# Design review: a nanobody against an archaeal DUF3303 protein

Target, an archaeal DUF3303 domain-containing protein (possibly a single domain of it): MDMTLAFLVFYKIRALSNQEKEDAKREWEDFKAKLPSDMRIIGEYEHAWGSDYNGVFILETDNMSSFLSWWPKFRDLTRWYVTETRTITCTKA

Starting nanobody, 118 residues: QVQLVESGGGLVQAGGSLRLSCAASGSISSNYAMGWYRQAPGKQRDFLAVILSRGLAFYADSVKGRFTISRDNAKNTAYLQMNSLKVEDTAVYYCAAMDEYYPGFDYWGQGTQVTVSS

The predicted pose of the binder on its target:
Amino acid sequence: MDMTLAFLVFYKIRALSNQEKEDAKREWEDFKAKLPSDMRIIGEYEHAWGSDYNGVFILETDNMSSFLSWWPKFRDLTRWYVTETRTITCTKA
Amino acid sequence: QVQLVESGGGLVQAGGSLRLSCAASGSISSNYAMGWYRQAPGKQRDFLAVILSRGLAFYADSVKGRFTISRDNAKNTAYLQMNSLKVEDTAVYYCAAMDEYYPGFDYWGQGTQVTVSS
């Protein structure tokens, strides 16, 4: 693989109860623990201002097929509270 | 609604070449990626290649150097040029498409058979 890809995943979430927030956080942490070994999350950020999105996380990988197989699992995990995503795909400069 | 139709499959001798086409129709945004997968009997569907709307292409290691994906955006068509074919390339080949902002292939063709004889 000659290049590193970065996926900037912007997301919106619906209003959650305290219990729902705890559940979502637990599910996400467990899911991140199963991240393929050729992928890494290099940052997770919550929105301060300047966008309608609630946050963004950044994935890096040298292997597009790993991202493609991971993405639907991520969406299945999060669709109950993530109402919108937008992914910006980049090559690392 | 996006419809994908593969063509170009068939019988070819080992060492030969074949070009698959995938024509996309329907409500297609300019930000669609198109890809190819294959599935042999009793096996999982395997990723082969994907080409982004701007032309950047990615390949599975198993086909890198032998297969080339390309696209003609004016025709909403992706191509898979397959060279140096081996018997193990025998499979049903599926075209797929996804919105680049919402990754995950949501649209699939019905498949085209490729058979490589020794």

The site on the target comprised helix residues M64, S65, F67, L68 and W71, strand residues L5, F7 and T85 through T89, and loop residues D2 and N63. Numbering is sequential along each chain and follows no antibody scheme.

All structures and binding outcomes here were computed, not measured. Each variant changed the binder and was compared with the reference, the best design up to that point. The first reference was the starting nanobody, which the model could not place reliably on the target.

## 1. Y102W

Per the model, Y102W probably lowered affinity for the target. This CDR3 change enlarged an aromatic side chain, but neither version had a dependable pose, so no contact explained the loss.

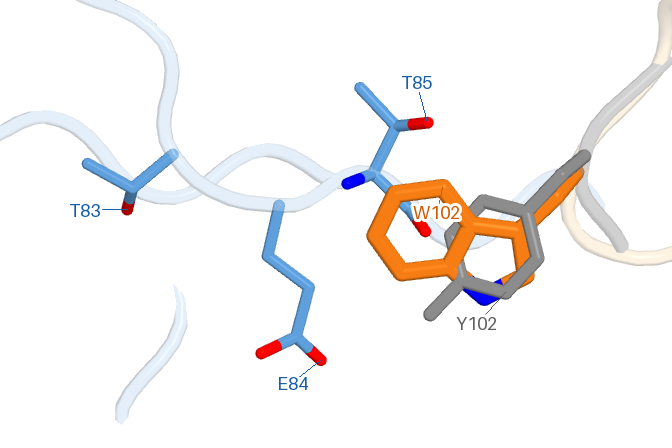
Y102W near target T83, E84 and T85, with the old side chain gray, the new one orange and target residues blue. Here and below, any dashes link polar atoms that lie close in one sampled model; the description keeps to bonds found in a majority of the models.

## 2. Y102D and P103D

With Y102D and P103D applied, predicted binding was reduced. Two CDR3 rings gave way to acids, which are costly to bury, but the pose remained too uncertain to test that explanation.

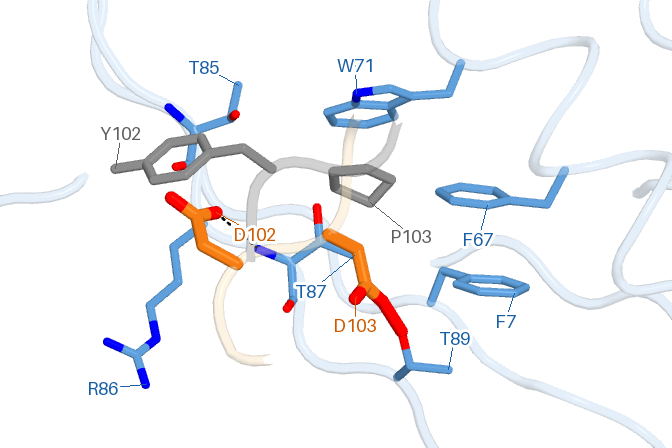
Y102D and P103D, with target F67, W71 and T87 among the residues drawn.

## 3. F58L

The F58L form was predicted to grip the target less tightly. Leucine kept this CDR2 position hydrophobic while removing its ring. Again, there was no trustworthy pose to interpret.

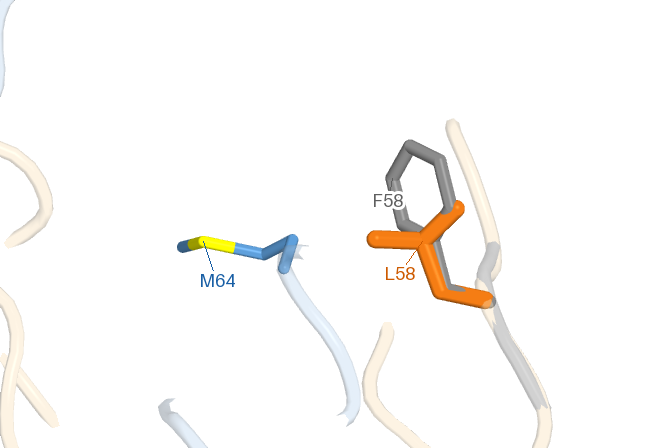
F58L near target M64, with the old binder laid onto the new pose.

## 4. L52F and Y102K

With L52F and Y102K, the variant outperformed the reference in predicted binding, and both changes were kept. A defined pose emerged. In CDR2, F52 lay against target M64, whose flexible, nonpolar side chain suits an aromatic partner. In CDR3, K102 only grazed target T85. The packing made F52 the likelier contributor, though neither change was tested alone.

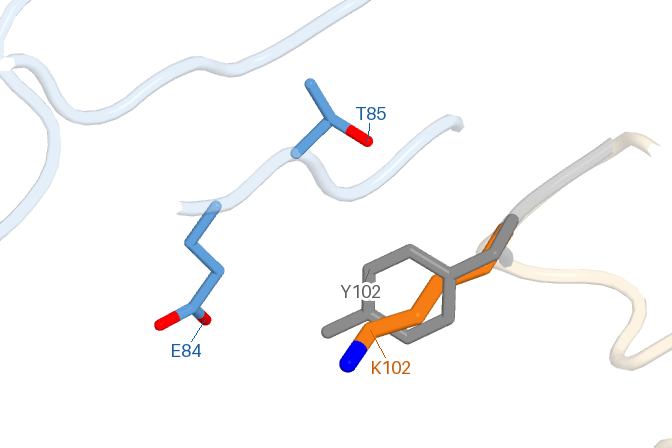
Y102K beside target E84 and T85.

## 5. F52L and P103G

F52L with P103G was evaluated for binding, and the prediction was strongly unfavorable. In the reference, F52 had covered target M64, while P103 rested against target F67, W71 and T87 and hydrogen-bonded to W71 through its backbone. The variant lost its defined pose. Reduced hydrophobic surface at either position, or a looser CDR3, could have been responsible.

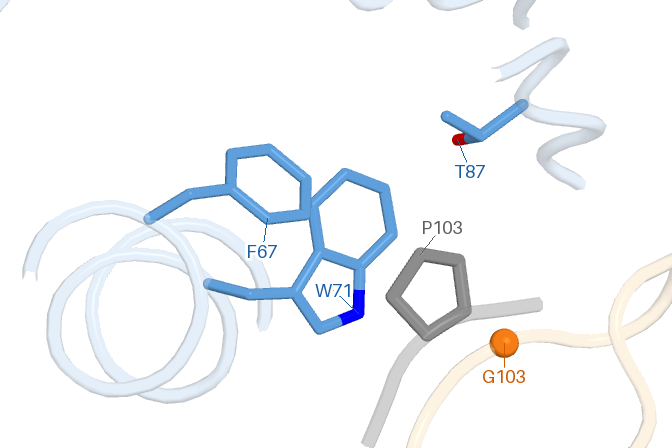
P103G near target F67, W71 and T87, with the variant laid onto the earlier design's pose.

## 6. F58Y and Y101V

With F58Y and Y101V, the binder was expected to grip the target worse. Y58 retained the packing on target M3, L5 and M64 and added a hydrogen bond to the M3 backbone. In CDR3, V101 kept the backbone pairing with target T87 and the contact with R86, but no longer reached I88 as tyrosine had. That shorter reach may have outweighed the new bond.

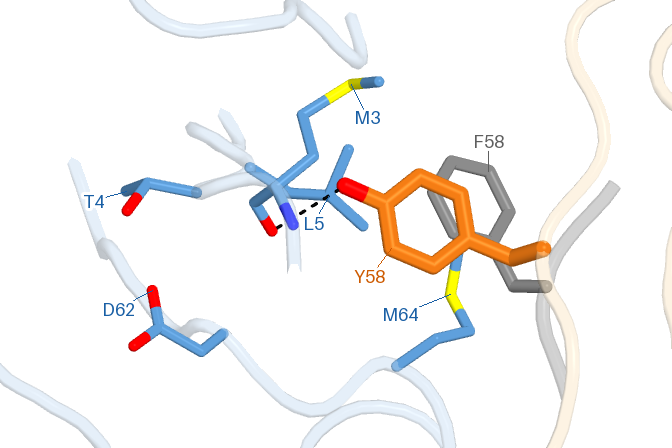
F58Y among target M3, T4, L5, D62 and M64.

## 7. P103Y

Per the model, P103Y probably boosted affinity by a large margin, and it entered the reference. Tyrosine kept proline's contacts with target F67, W71 and T87, extended to F7 and L68, and hydrogen-bonded to T89. A backbone bond to target W71 now came from binder K102 instead of position 103, while binder V50 lost its packing on target M64.

This single change suggested that the target's aromatic-rich patch had room for a larger ring, with a polar partner available at its edge.

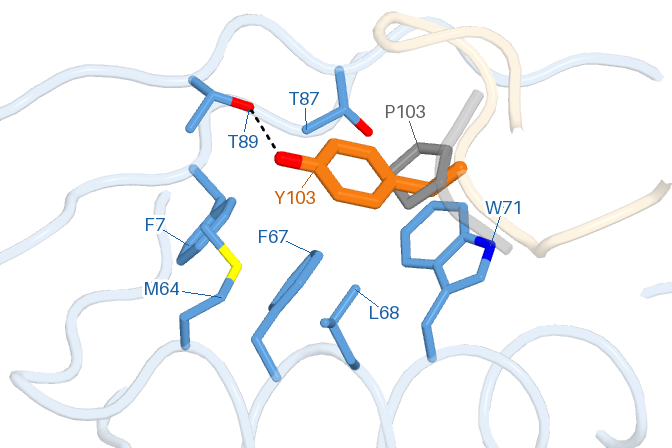
P103Y among target F7, M64, F67, L68, W71, T87 and T89.

## 8. V50P and G104L

With V50P and G104L applied, modelled binding was reduced. P50 in CDR2 only brushed target M64 and L68, as valine had. L104 in CDR3 made no lasting contact, where glycine had grazed target W71.

Elsewhere, binder F105 lost its packing on target L68, and framework F47 traded packing on target S65 for a backbone hydrogen bond. Binder Y103 gained a backbone bond to target W71. The changes may have disturbed their neighbors while adding no useful surface.

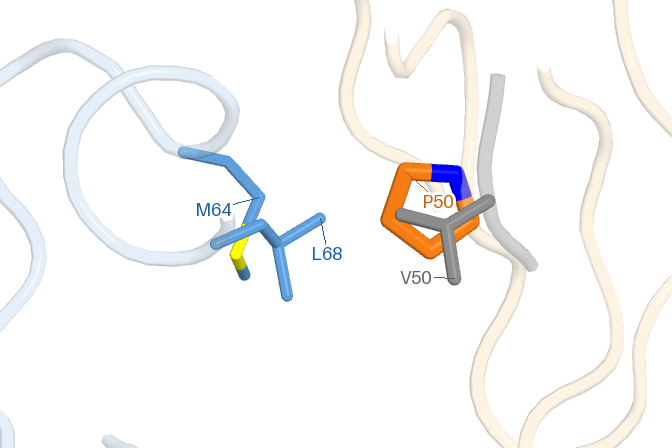
V50P beside target M64 and L68.

## 9. F52S, Y101M and Y103W

The form carrying F52S, Y101M and Y103W was predicted to grip far less tightly. It could no longer be placed reliably. Three contacting rings had been replaced together: F52 on target M64, Y101 on target R86 and I88, and Y103 in the aromatic patch. Serine offers little to pack with, and tryptophan may have fitted poorly, but the effects could not be separated.

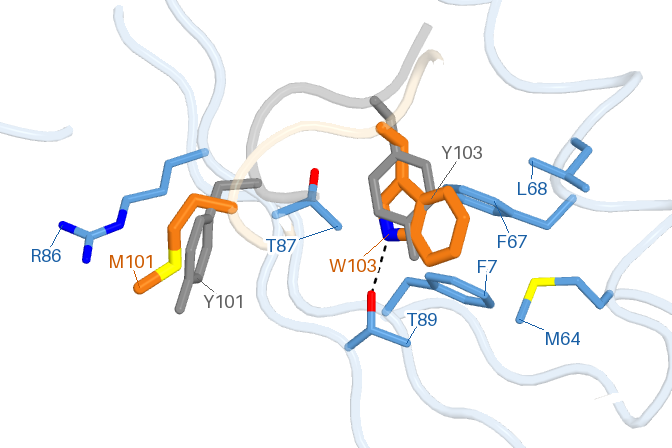
Y103W and Y101M, with target F7, F67, L68, R86 and T87 among the residues drawn.

## 10. A57P and G104E

A57P with G104E surpassed the reference in predicted binding, and both were carried forward. Neither P57 in CDR2 nor E104 held a steady contact with the target, and glycine's light touch on target W71 disappeared. Binder Y103 gained a backbone bond to W71, but so had the weaker variant 8. The contacts therefore did not explain the gain, although both changes could have stiffened their loops.

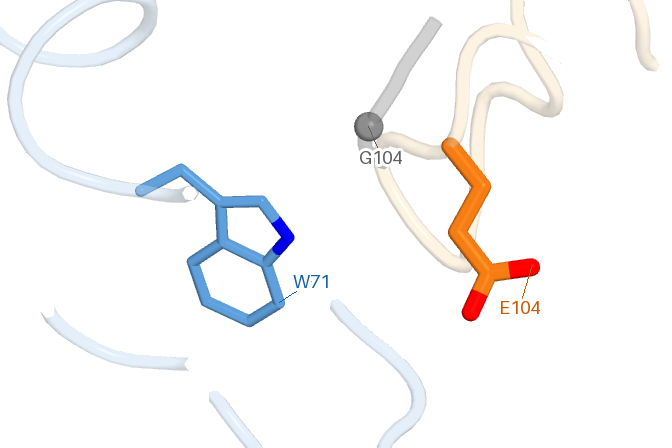
G104E near target W71.

## 11. E100N and Y103F

For E100N with Y103F, the computed call on binding was strongly unfavorable. F103 packed against the same target residues as tyrosine but lost the hydrogen bond to T89 and the backbone bond to W71. In CDR3, E100 had skimmed target T87 and T89, whereas N100 skimmed only T87. New packing of binder F52 on target T89 did not compensate. The missing hydroxyl was a plausible cause, but so was the loss of the acid.

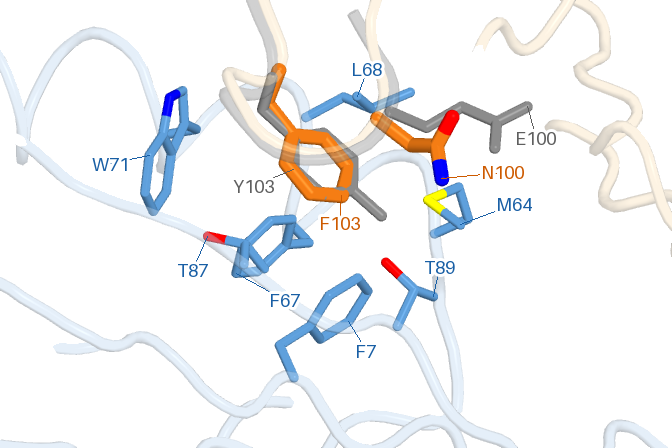
Y103F and E100N, with target F67, W71, T87 and T89 among the residues drawn.

## 12. Y101F and Y103G

With Y101F and Y103G, the modelled grip was much worse. F101 preserved tyrosine's packing on target R86 and I88 and its backbone pairing with T87. G103, however, gave up the ring's packing and hydrogen bonds and barely reached target W71. Binder K102 also lost its bond to W71.

Binder V50, F52 and E104 picked up packing on target M64, T89 and W71, respectively. These gains apparently could not make up for the emptied aromatic patch.

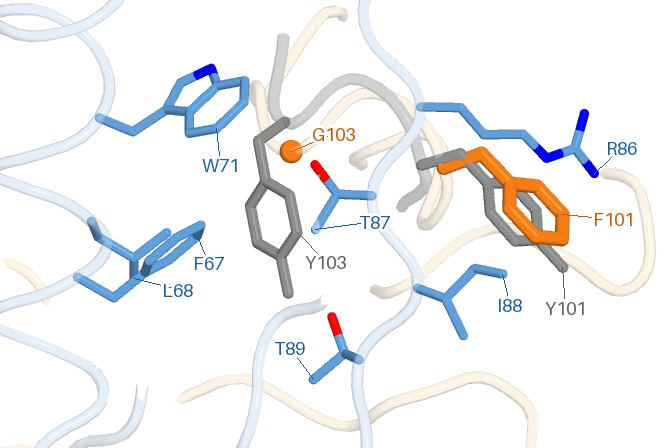
Y103G and Y101F with target F67, L68, W71 and R86 through T89.

## 13. F58Y and K102E

Per the model, F58Y with K102E probably lowered affinity sharply. Y58 kept the packing on target L5 and M64 and added hydrogen bonds to the backbone of target D62 and M64. E102 retained lysine's backbone bond to target W71.

The contacts did not account for the drop. The charge reversal may have been costly on this binder, which already had acids at 100 and 104, or the new hydroxyl may have been expensive to shield from water.

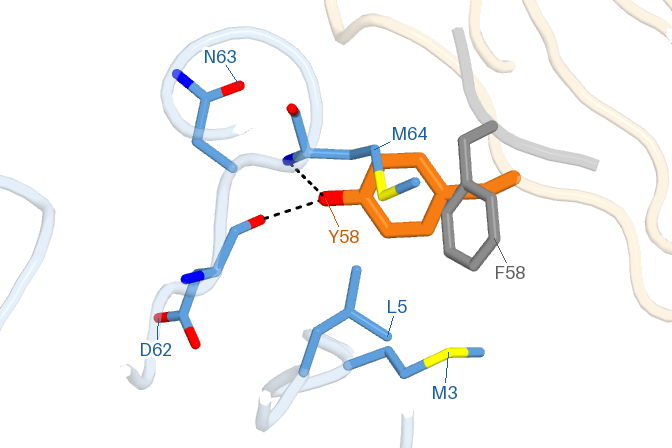
F58Y among target M3, L5, D62, N63 and M64.

## 14. V50L, L56N and Y101F

With V50L, L56N and Y101F applied, predicted binding was enhanced, and all three joined the reference. The longer L50 packed against target M64, which valine had only brushed, and binder F52 gained packing on target T89. Position 56 in CDR2 had no steady contact before or after. F101 kept tyrosine's contacts with target R86, T87 and I88, suggesting the hydroxyl was dispensable there. Fuller coverage of target M64 was a reasonable explanation, though no change was isolated.

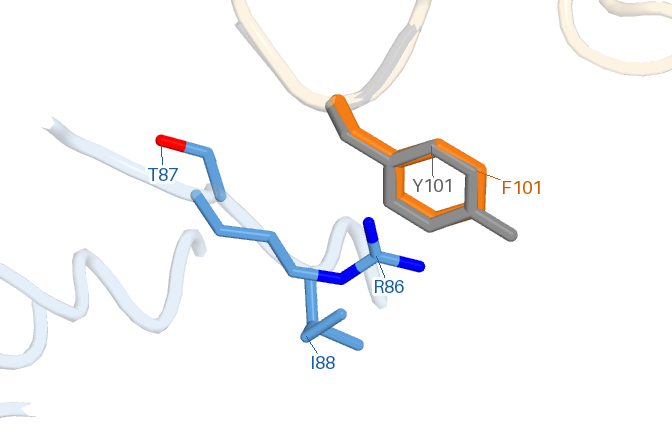
Y101F beside target R86, T87 and I88.

## 15. F52H

The F52H form was predicted to hold the target far less tightly. Phenylalanine had packed on target M64 and T89, whereas histidine made no stable contact. Binder L50 lost its packing on target M64 as well. A smaller, more polar ring apparently could not sustain this hydrophobic cluster.

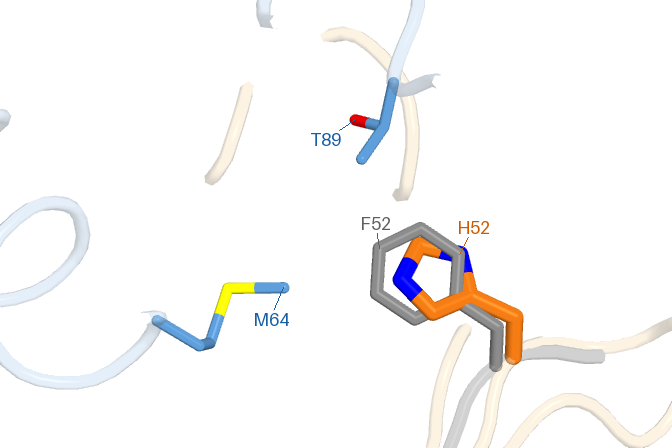
F52H near target M64 and T89.

## 16. E100N and F101W

Against E100N with F101W, the reference remained by far the better predicted binder. W101 kept the backbone pairing with target T87 and the packing on R86, but lost I88 despite its greater size. N100 again lost glutamate's slight contact with target T89. Both variants containing E100N fell steeply, so E100 may have mattered more than its sparse contacts implied, but each had also altered an aromatic residue.

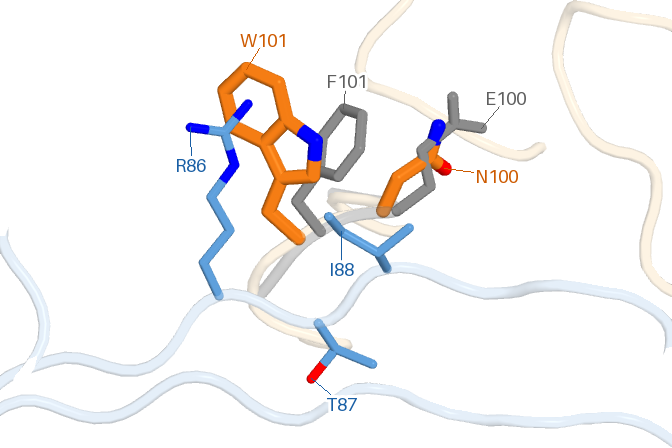
F101W and E100N with target R86, T87 and I88.

## 17. F101Y and Y103G

F101Y with Y103G drew a strongly unfavorable binding prediction. No reliable pose remained to show either the strand contacts of position 101 or the packing and hydrogen bonds of position 103. Y101 had been compatible with earlier references, so removing the ring at 103 was the likelier cause, in line with variant 12.

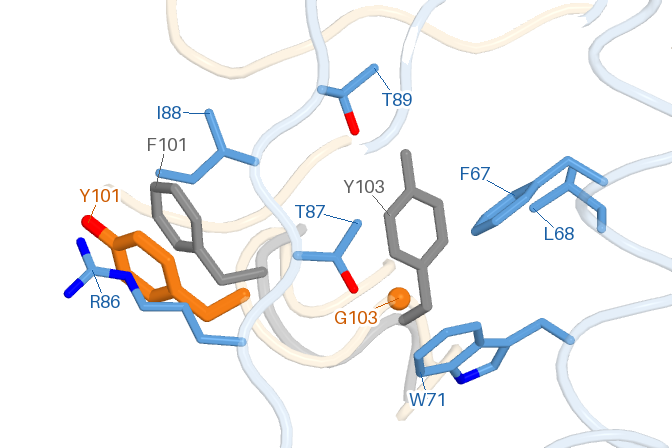
Y103G and F101Y with target F67, L68, W71 and R86 through T89.

## The final design and what the target wants

Variant 14 was the best overall, with a confidently modelled interface and far better predicted binding than the start. It carried V50L, L52F, L56N, A57P, Y101F, Y102K, P103Y and G104E.

Final sequence: QVQLVESGGGLVQAGGSLRLSCAASGSISSNYAMGWYRQAPGKQRDFLALIFSRGNPFYADSVKGRFTISRDNAKNTAYLQMNSLKVEDTAVYYCAAMDEFKYEFDYWGQGTQVTVSS

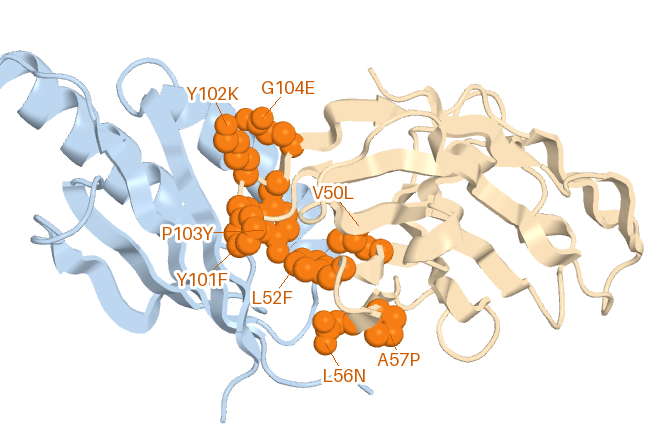
The final complex, with the target pale blue, the binder pale orange and side chains that differ from the start as orange spheres.

The predictions favored two hydrophobic clusters and a backbone pairing. One cluster centered on binder Y103, its ring against target F7, F67, L68, W71 and T87 and its hydroxyl within reach of T89. The other surrounded target M64 with binder L50, F52 and F58. Single changes gave the clearest support to tyrosine at 103 and phenylalanine at 52. Binder position 101 paired with the backbone of target T87, and phenylalanine or tyrosine there covered both R86 and I88.

Around these, the binder's K102 and Y103 backbones bonded to target W71, F47 packed on target S65 and L68, and F105 on target L68. Binder K64 formed a salt bridge with target D2, which also lay close to the like charge of binder D61. Neither framework charge was varied.

The predictions argued against small or polar residues at binder position 52 and against replacing Y103. With less certainty, since the changes came in combination, they favored keeping E100 and K102 and avoiding valine or tryptophan at 101. They also favored leaving F58 alone: variants with tyrosine there gained hydrogen bonds, yet neither improved predicted binding.